# Mutating a minibinder against a transglutaminase-like protein

The target was a transglutaminase-like superfamily protein from Erythrobacteraceae.

Target sequence: MPKLRTFLALDSADRLATFEAMAALLYAKALVAGVASGRWHERFVSVGAPRTGTPQGAELEVTRRTRFAIARALRNVPGSPNCLPQALAARSMLQRRGIEADLFIGTRLDGAQENRFHAWLKVGDEWVTGLCDETEYALFTGHGAEVA

Starting minibinder: MSKRRKRERKAKIEALKYFIKKLKNNKKLHKLAKKILKEYEKASPEEEPALVEEAGREIFPGL

The two are predicted to dock like this:
């Protein structure tokens, strides 16, 4: 409940992370909107195999704080950033904290026109953005994101 | 090919057709999407993964 969260007041680290996420979302949205060539985002997708396993301890805490910061920020930025900017913003925040996250891009198997494409971000088994049922998608990236 | 694999192939072909329509105003990516679709429809199972990865890496961010 947003009102209850206001009641509990965020600590300063979470308030700062929320502002960081707002800036990251706006930046990612602008980059995606302005991409005309691969020069801008030659690294949109992960290089190499996705990480396996579940993050533990401090890494899990940082991953979850980043997820929540992005969620809070989404309510406060104009233009309703789509799934790809959300994933990119979260990945940049995690990268700055020394955590590598894996970006996935998929298309729906059932032919639905709504949400035909989806992008999501995970650290191993831990979800960060774009929570979905992965079995409903055919992947364009992830497992085969090797540099040739 | 399994039923899952056939569904994935169909979905990827439909996605590439969508890219071609969506990217008409970006000549570089539009041409790339058309090339990838043509190659994917003819590709052997061994060739398909590389074409899919190229599409995801180079085209999807342009949407």
């Amino acid at each position: 409940m947003p009102k209850l969260r206001t009641f509990l007041a965020l600590d300063s680290a979470d308030r700062l992370a929320t502002f960081e996420a707002m800036a990251a979302l706006l930046y990612a949205k602008a980059l995606v909107a302005g991409v005309a060539s691969g020069r801008w985002h030659e690294r949109f997708v992960s290089v190499g195999a996705p990480r396996t396993g579940t993050p533990q301890g401090a890494e899990l805490e940082v991953t979850r704080r980043t997820r929540f910061a992005i969620a809070r920020a989404l309510r406060n930025v104009p233009g309703s950033p789509n799934c790809l900017p959300q994933a990119l913003a979260a990945r940049s925040m995690l990268q700055r904290r020394g955590i590598e996250a894996d970006l996935f891009i998929g298309t729906r198997l059932d032919g639905a026109q709504e949400n035909r494409f989806h992008a999501w971000l995970k650290v191993g088994d831990e979800w960060v953005t774009g929570l979905c049922d992965e079995t409903e998608y055919a992947l364009f990236t992830g497992h085969g994101a090797e540099v040739a | 090919m399994s039923k899952r694999r056939k569904r994935e192939r169909k979905a990827k072909i439909e996605a590439l057709k969508y890219f071609i329509k969506k990217l008409k105003n970006n000549k570089k990516l539009h041409k790339l999407a058309k090339k990838i679709l043509k190659e994917y429809e003819k590709a052997s199972p061994e060739e398909e993964p590389a074409l899919v990865e190229e599409a995801g890496r180079e085209i999807f961010p342009g949407l």

Every structure and every effect on binding described here was computed rather than measured.

## 1. V52L/G62H

The V52L/G62H variant's predicted grip on the target was tighter than before, and it became the working design. In the binder's third helix, L52 lay against target F140 as valine had, while position 62 made no steady contact before or after. The longer aliphatic chain may have covered the ring better, but neither mutation was tried alone.

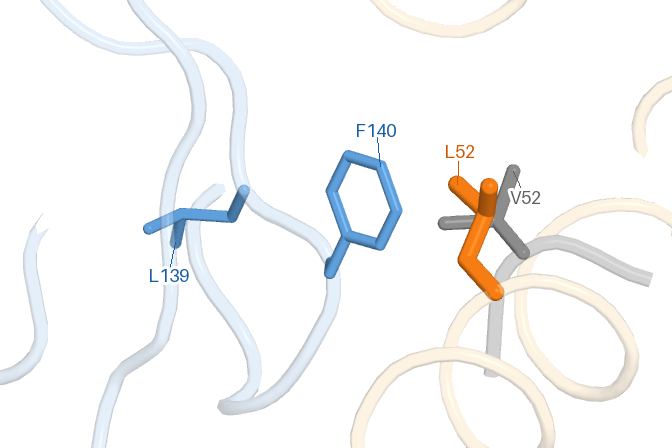
V52L beside target L139 and F140, with the old side chain gray, the new one orange and target residues blue. Here and below, any dashes link polar atoms that lie close in one sampled model; only those that persist from model to model count as bonds in the text.

## 2. E58K

With E58K applied, predicted binding was roughly maintained, and the working design kept its glutamate. This third-helix residue only grazed target H41, and lysine only grazed H41 and E42. Such light contact probably left little for a charge reversal to alter.

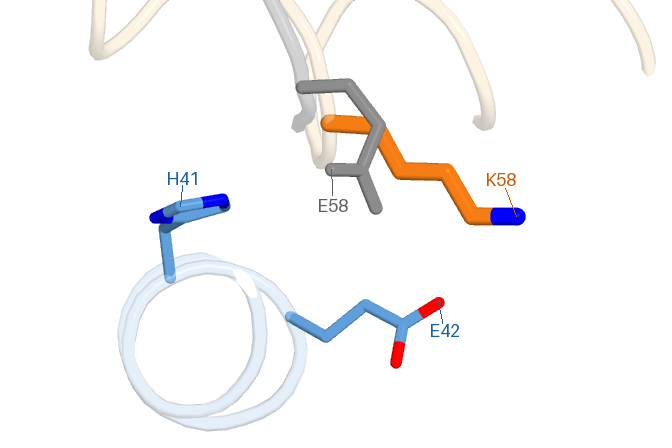
E58K with target H41 and E42.

## 3. G56A/L63M

Modelling G56A/L63M suggested better binding, so both mutations were carried forward. Binder G56 had merely brushed target F44, I105 and F140, whereas alanine settled against F44. In the binder's tail, M63 gave up leucine's contact with target F117. Elsewhere, binder K12 gained a hydrogen bond to the backbone of target L139, and binder E53 reached target V45. Alanine adds a methyl group and favors a helix more than glycine does, a plausible contribution that this step did not isolate.

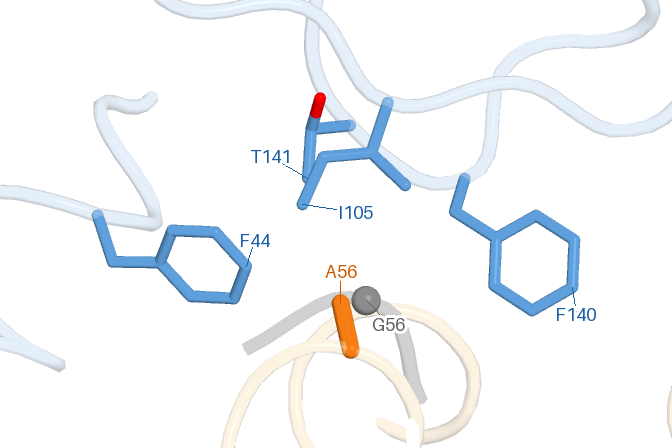
G56A among target F44, I105, F140 and T141.

## 4. P61Y

The P61Y variant was predicted to hold the target more tightly and became the working design. Proline, late in the third helix, had rested on target V32, W40 and L84. Tyrosine lay against V32, V35, R43 and F44 instead, and hydrogen-bonded to the F44 backbone. This patch seems to suit a large aromatic residue that can also make a polar contact. Binder K12, L16 and F60 also gained contact with target F140, while binder F19 lost it.

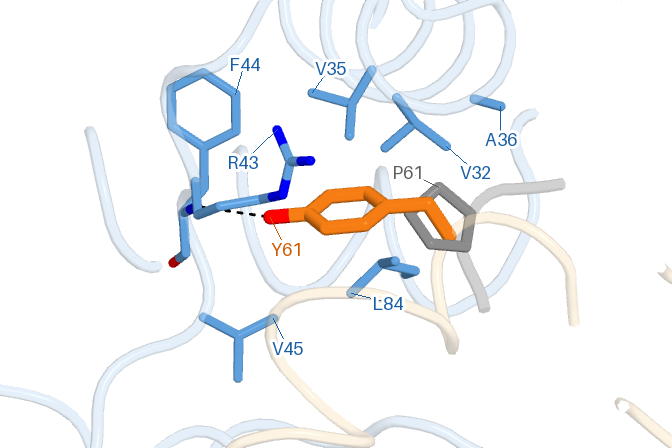
P61Y with target V32, V35, R43, F44 and their neighbors.

## 5. F60A/Y61A

With F60A/Y61A applied, predicted binding fell sharply, and the pair was dropped. Binder F60 had sat among target I105, F117 and F140, but A60 met only F44. Binder A61 touched target V35 and H41 and lacked the backbone hydrogen bond. Binder A56 and I59 picked up some of the vacated surface, apparently too little to replace two adjacent rings.

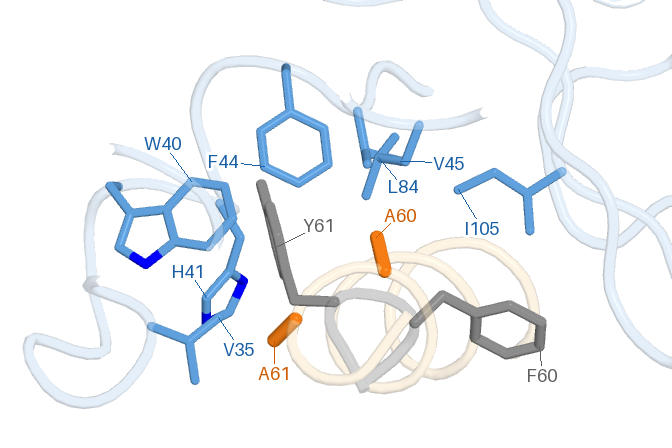
F60A and Y61A with target V35, H41, F44, I105 and nearby residues.

## 6. E58K/Y61A

The calculation for E58K/Y61A pointed to poorer binding, so neither was kept. By now binder E58 formed a salt bridge with target R43, and lysine found no steady partner in its place. Binder A61 only skimmed target V32 and L84. Losing the tyrosine's packing and hydrogen bond is a likely cause, although the broken salt bridge may have contributed.

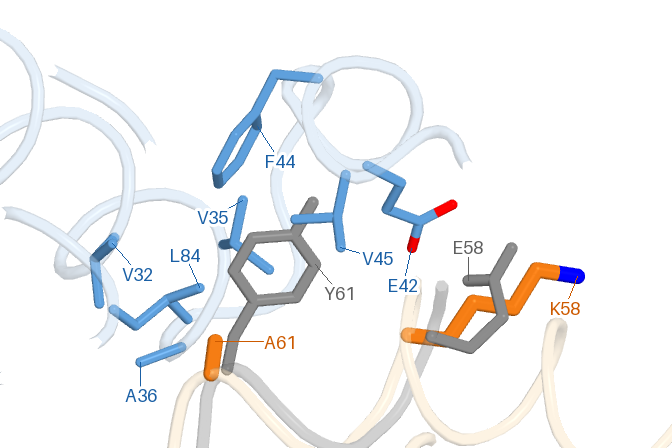
E58K and Y61A with target residues including V32, E42, F44 and L84.

## 7. Y18D/A56L

The Y18D/A56L variant's modelled grip was looser, and it was set aside. In the first helix, aspartate traded the tyrosine's packing against target R116 and F117 for a salt bridge to R116. The bulkier L56 pressed on target I105 and F140. The binder shifted, losing R4's hydrogen bond to the target Y137 backbone and A15's contact with target F140. Either the missing ring or the added bulk could have unseated it.

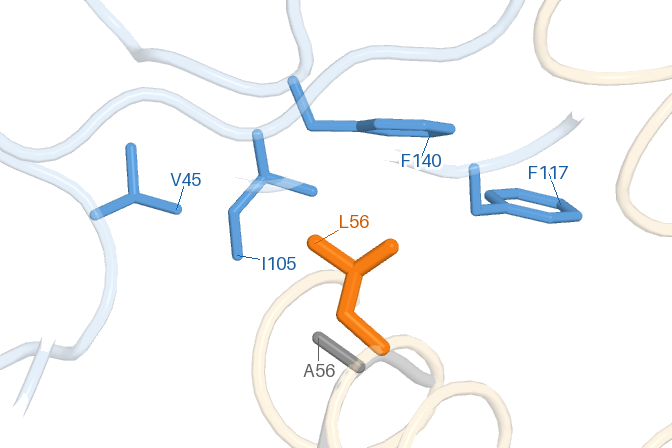
A56L near target V45, I105, F117 and F140, with the old binder laid onto the new pose.

## 8. K21E/L52A/E58Y/F60A

With K21E/L52A/E58Y/F60A applied, binding was expected to be greatly reduced, and the working design stood. Binder position 21 had no steady contact either way, and A52 still reached target F140. However, Y58 forfeited the salt bridge to target R43, and A60 left the target's I105/F117/F140 cluster for W40. Binder Y61 also came away from target V32 and F44. The combined loss of packing along the third helix may explain the drop.

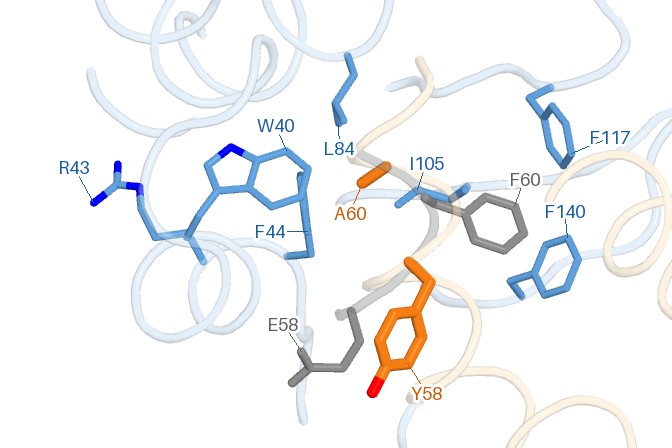
F60A and E58Y with target W40, R43, I105, F117, F140 and their neighbors.

## 9. K12L

Modelling K12L suggested essentially unchanged binding, and the mutation was not adopted at this step. Leucine kept this first-helix position against target A138 and F140 and added T107, but lost lysine's hydrogen bond to the L139 backbone. Extra nonpolar contact may have roughly repaid the missing polar one.

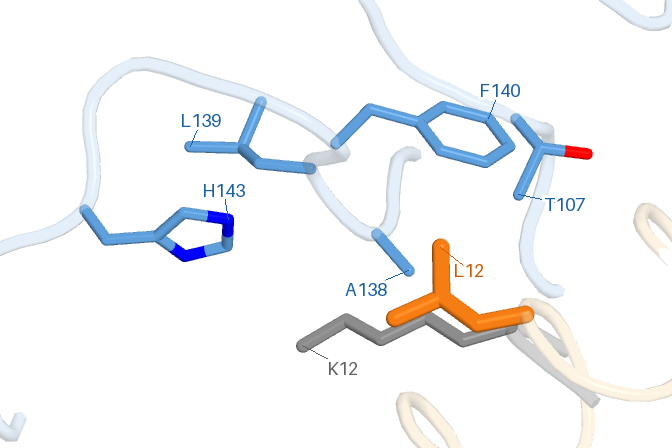
K12L beside target T107, A138, L139, F140 and H143.

## 10. Y18F/Y61P

The Y18F/Y61P variant had a looser predicted hold and was discarded. Binder F18 lay against target R116 and F117 just as tyrosine had. Binder P61, by contrast, touched only target W40, giving up the broad packing and the hydrogen bond to F44. Since this undid step 4, position 61 is the likelier source of the loss.

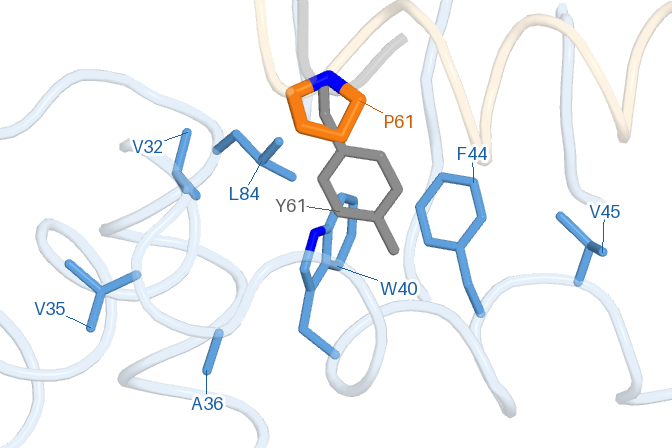
Y61P with target V32, V35, W40, F44 and surrounding residues.

## 11. Y18F/M63Q

With Y18F/M63Q applied, computed binding was much weaker, and neither mutation was retained. Binder F18 kept target R116 and F117 and added Q113. In the working design, M63 had come to rest on target L84, F117 and A119, but glutamine only brushed N82 and F117. The binder moved, and its F19 lost target F117. A polar amide probably suits that greasy patch poorly, though Y18F was never tested alone.

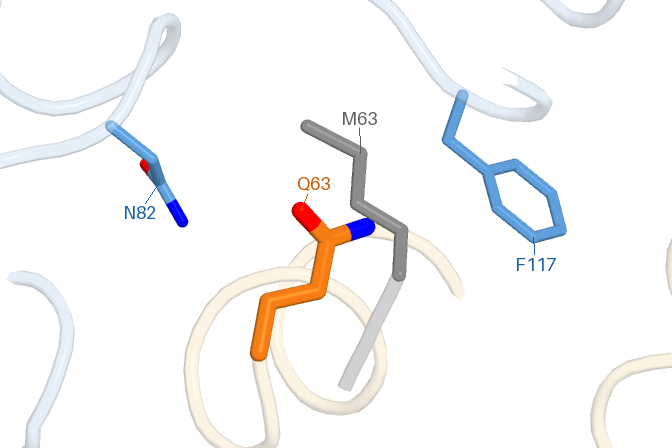
M63Q near target N82 and F117, with the old binder superposed on the new pose.

## 12. R4S/A11E/K12W/A15F

The prediction for R4S/A11E/K12W/A15F indicated far poorer binding, and the set was rejected. The variant could not be placed reliably, so its contacts are unknown. Previously, binder R4 had hydrogen-bonded to the backbone of target T135 and Y137, while binder A11, K12 and A15 lay along target L109, A138, F140, T107 and F117. Shortening the arginine while putting a charge and two large rings on that face plausibly kept the first helix from seating.

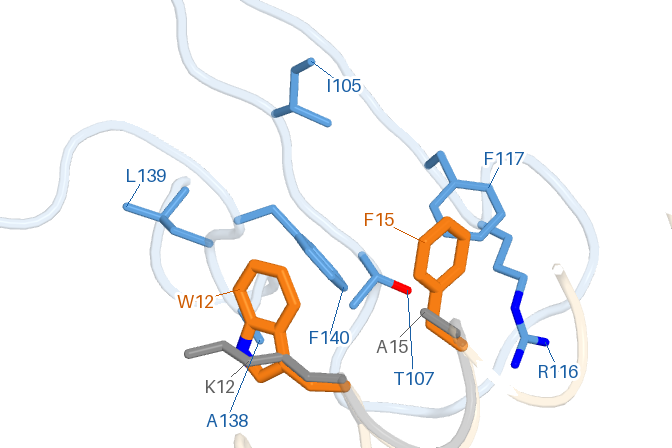
K12W and A15F near target T107, F117, A138 and F140, with the variant laid onto the earlier design's pose.

## 13. K6R/K12L/K35R/I59F

The K6R/K12L/K35R/I59F variant's predicted grip was tighter, and all four mutations entered the working design. Binder L12 stayed against target A138 and F140 without lysine's hydrogen bond, while binder positions 6, 35 and 59 made no steady target contact before or after. In the third helix, P49, A56 and R57 gained contacts with target G142, V47 and R43, respectively. K12L alone had been neutral, and the mutated residues' own contacts do not explain the gain.

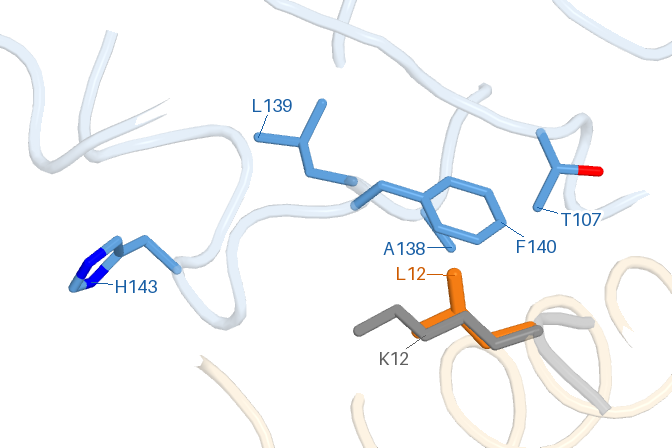
K12L with target T107, A138, L139, F140 and H143.

## 14. A11Q/L52S

With A11Q/L52S applied, predicted binding dropped steeply, leaving the working design as it was. No dependable placement emerged for this variant. Binder A11 had rested on target L109, and binder L52 on target F140 and T141. Glutamine may have crowded the first site, and serine may have stripped nonpolar cover from the second, but their effects cannot be separated.

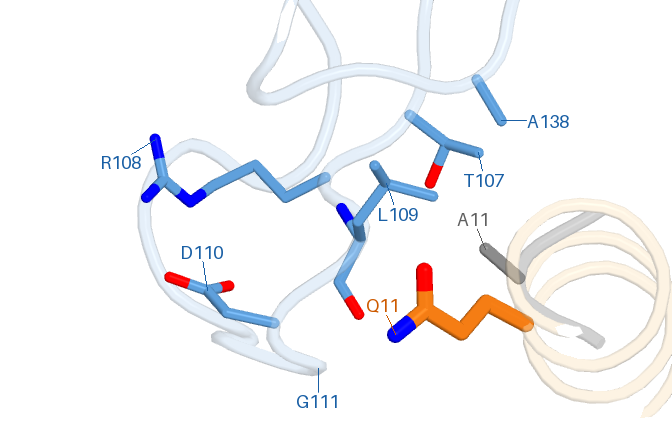
A11Q near target T107 through G111 and A138, with the variant placed in the earlier design's pose.

## 15. A15L

Modelling A15L suggested much poorer binding, so alanine stayed. Leucine touched the same target residues: T107, F117 and F140. The losses appeared in the binder's third helix, where A56 exchanged target V47 for F140, F60 lost target F140, and Y61 lost a hydrogen bond it had acquired to the target V45 backbone. The likely reading is that position 15 has little room beyond a methyl group, and extra bulk there disturbs the neighboring helix.

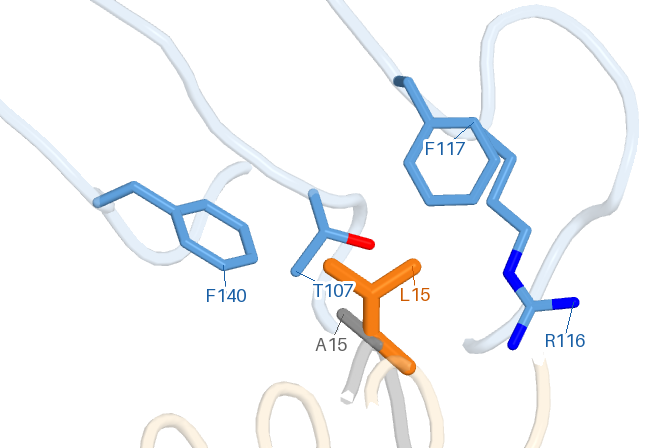
A15L among target T107, R116, F117 and F140.

## 16. E58K/F60A

The E58K/F60A variant's computed grip was about as tight as before, and the working design was retained. Lysine replaced the salt bridge to target R43 with one to the adjacent E42. Binder A60 touched target V45 instead of the I105/F117/F140 cluster, while binder M63 picked up target I105. These new contacts may have offset the missing ring. The steep losses in steps 5 and 8 therefore cannot simply be assigned to F60A.

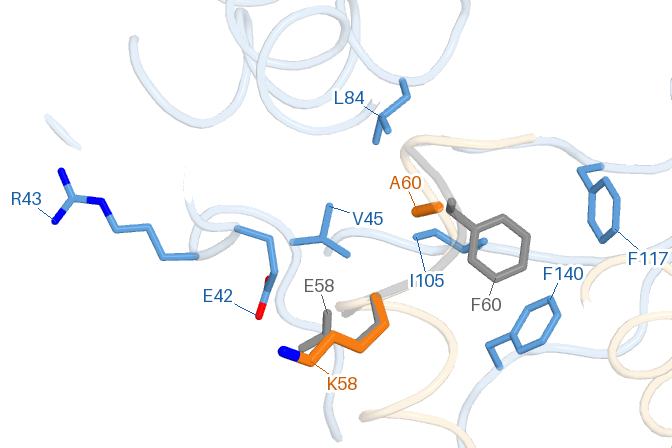
E58K and F60A with target residues including E42, R43, V45, I105, F117 and F140.

## 17. A11I/A15Y

With A11I/A15Y applied, binding was predicted to be greatly reduced, and both alanines were kept. They had fitted against target L109 and against target T107, F117 and F140, respectively, but the variant gave no trustworthy arrangement to compare. Crowding is a reasonable inference, consistent with A15L and with every other variant that enlarged either position.

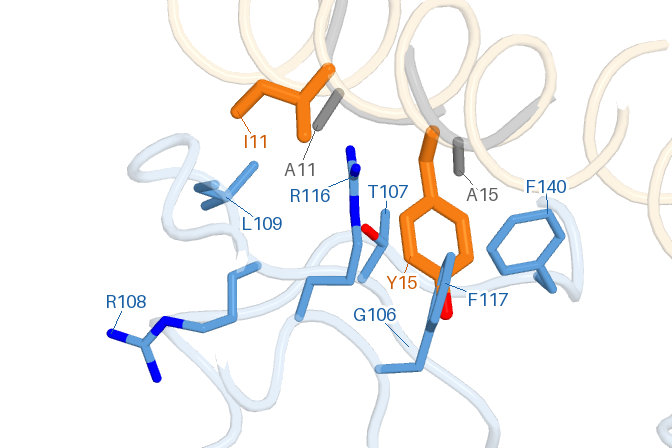
A11I and A15Y near target T107, L109, F117 and F140, with the variant overlaid on the earlier design's pose.

## The final design and what the target wants

The best design came from step 13 and was predicted to bind far better than the start, with a confidently modelled interface. It carried K6R/K12L/K35R/V52L/G56A/I59F/P61Y/G62H/L63M.

Final sequence: MSKRRRRERKALIEALKYFIKKLKNNKKLHKLAKRILKEYEKASPEEEPALLEEAAREFFYHM

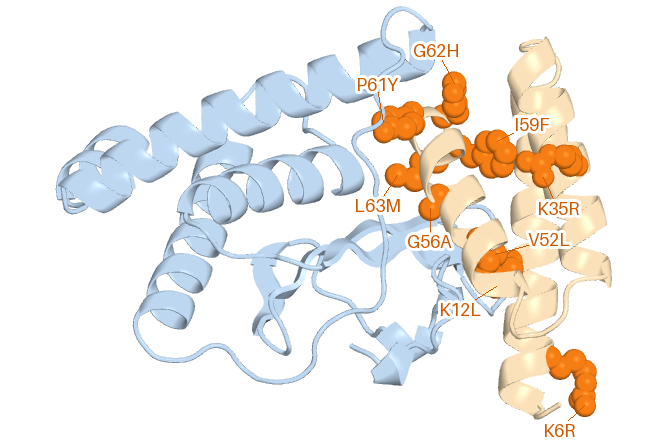
The whole final complex, with the target pale blue, the binder pale orange and side chains that differ from the start as orange spheres.

The predictions favor two binder helices covering the nonpolar surface around target F117 and F140. On the first, they favor alanine at 15 and probably 11, an aromatic ring at 18 against target R116 and F117, and keeping R4 within reach of the target backbone. Binder position 12 accepts either lysine or leucine.

On the third helix, the clearest preference is tyrosine at 61, which packs around target V32 and V35 and hydrogen-bonds to the backbone of target F44 and V45. Leucine at 52, alanine at 56 and methionine at 63 in the tail are also favored, though only on evidence from combined mutations. Binder F60 covers the central hydrophobic cluster and E58 pairs with target R43, yet the two could be replaced together when other contacts formed. The predictions argue most clearly against added bulk at binder position 15 and losing the ring at 61, and more tentatively against larger residues at 11 or polar ones at 52 and 63.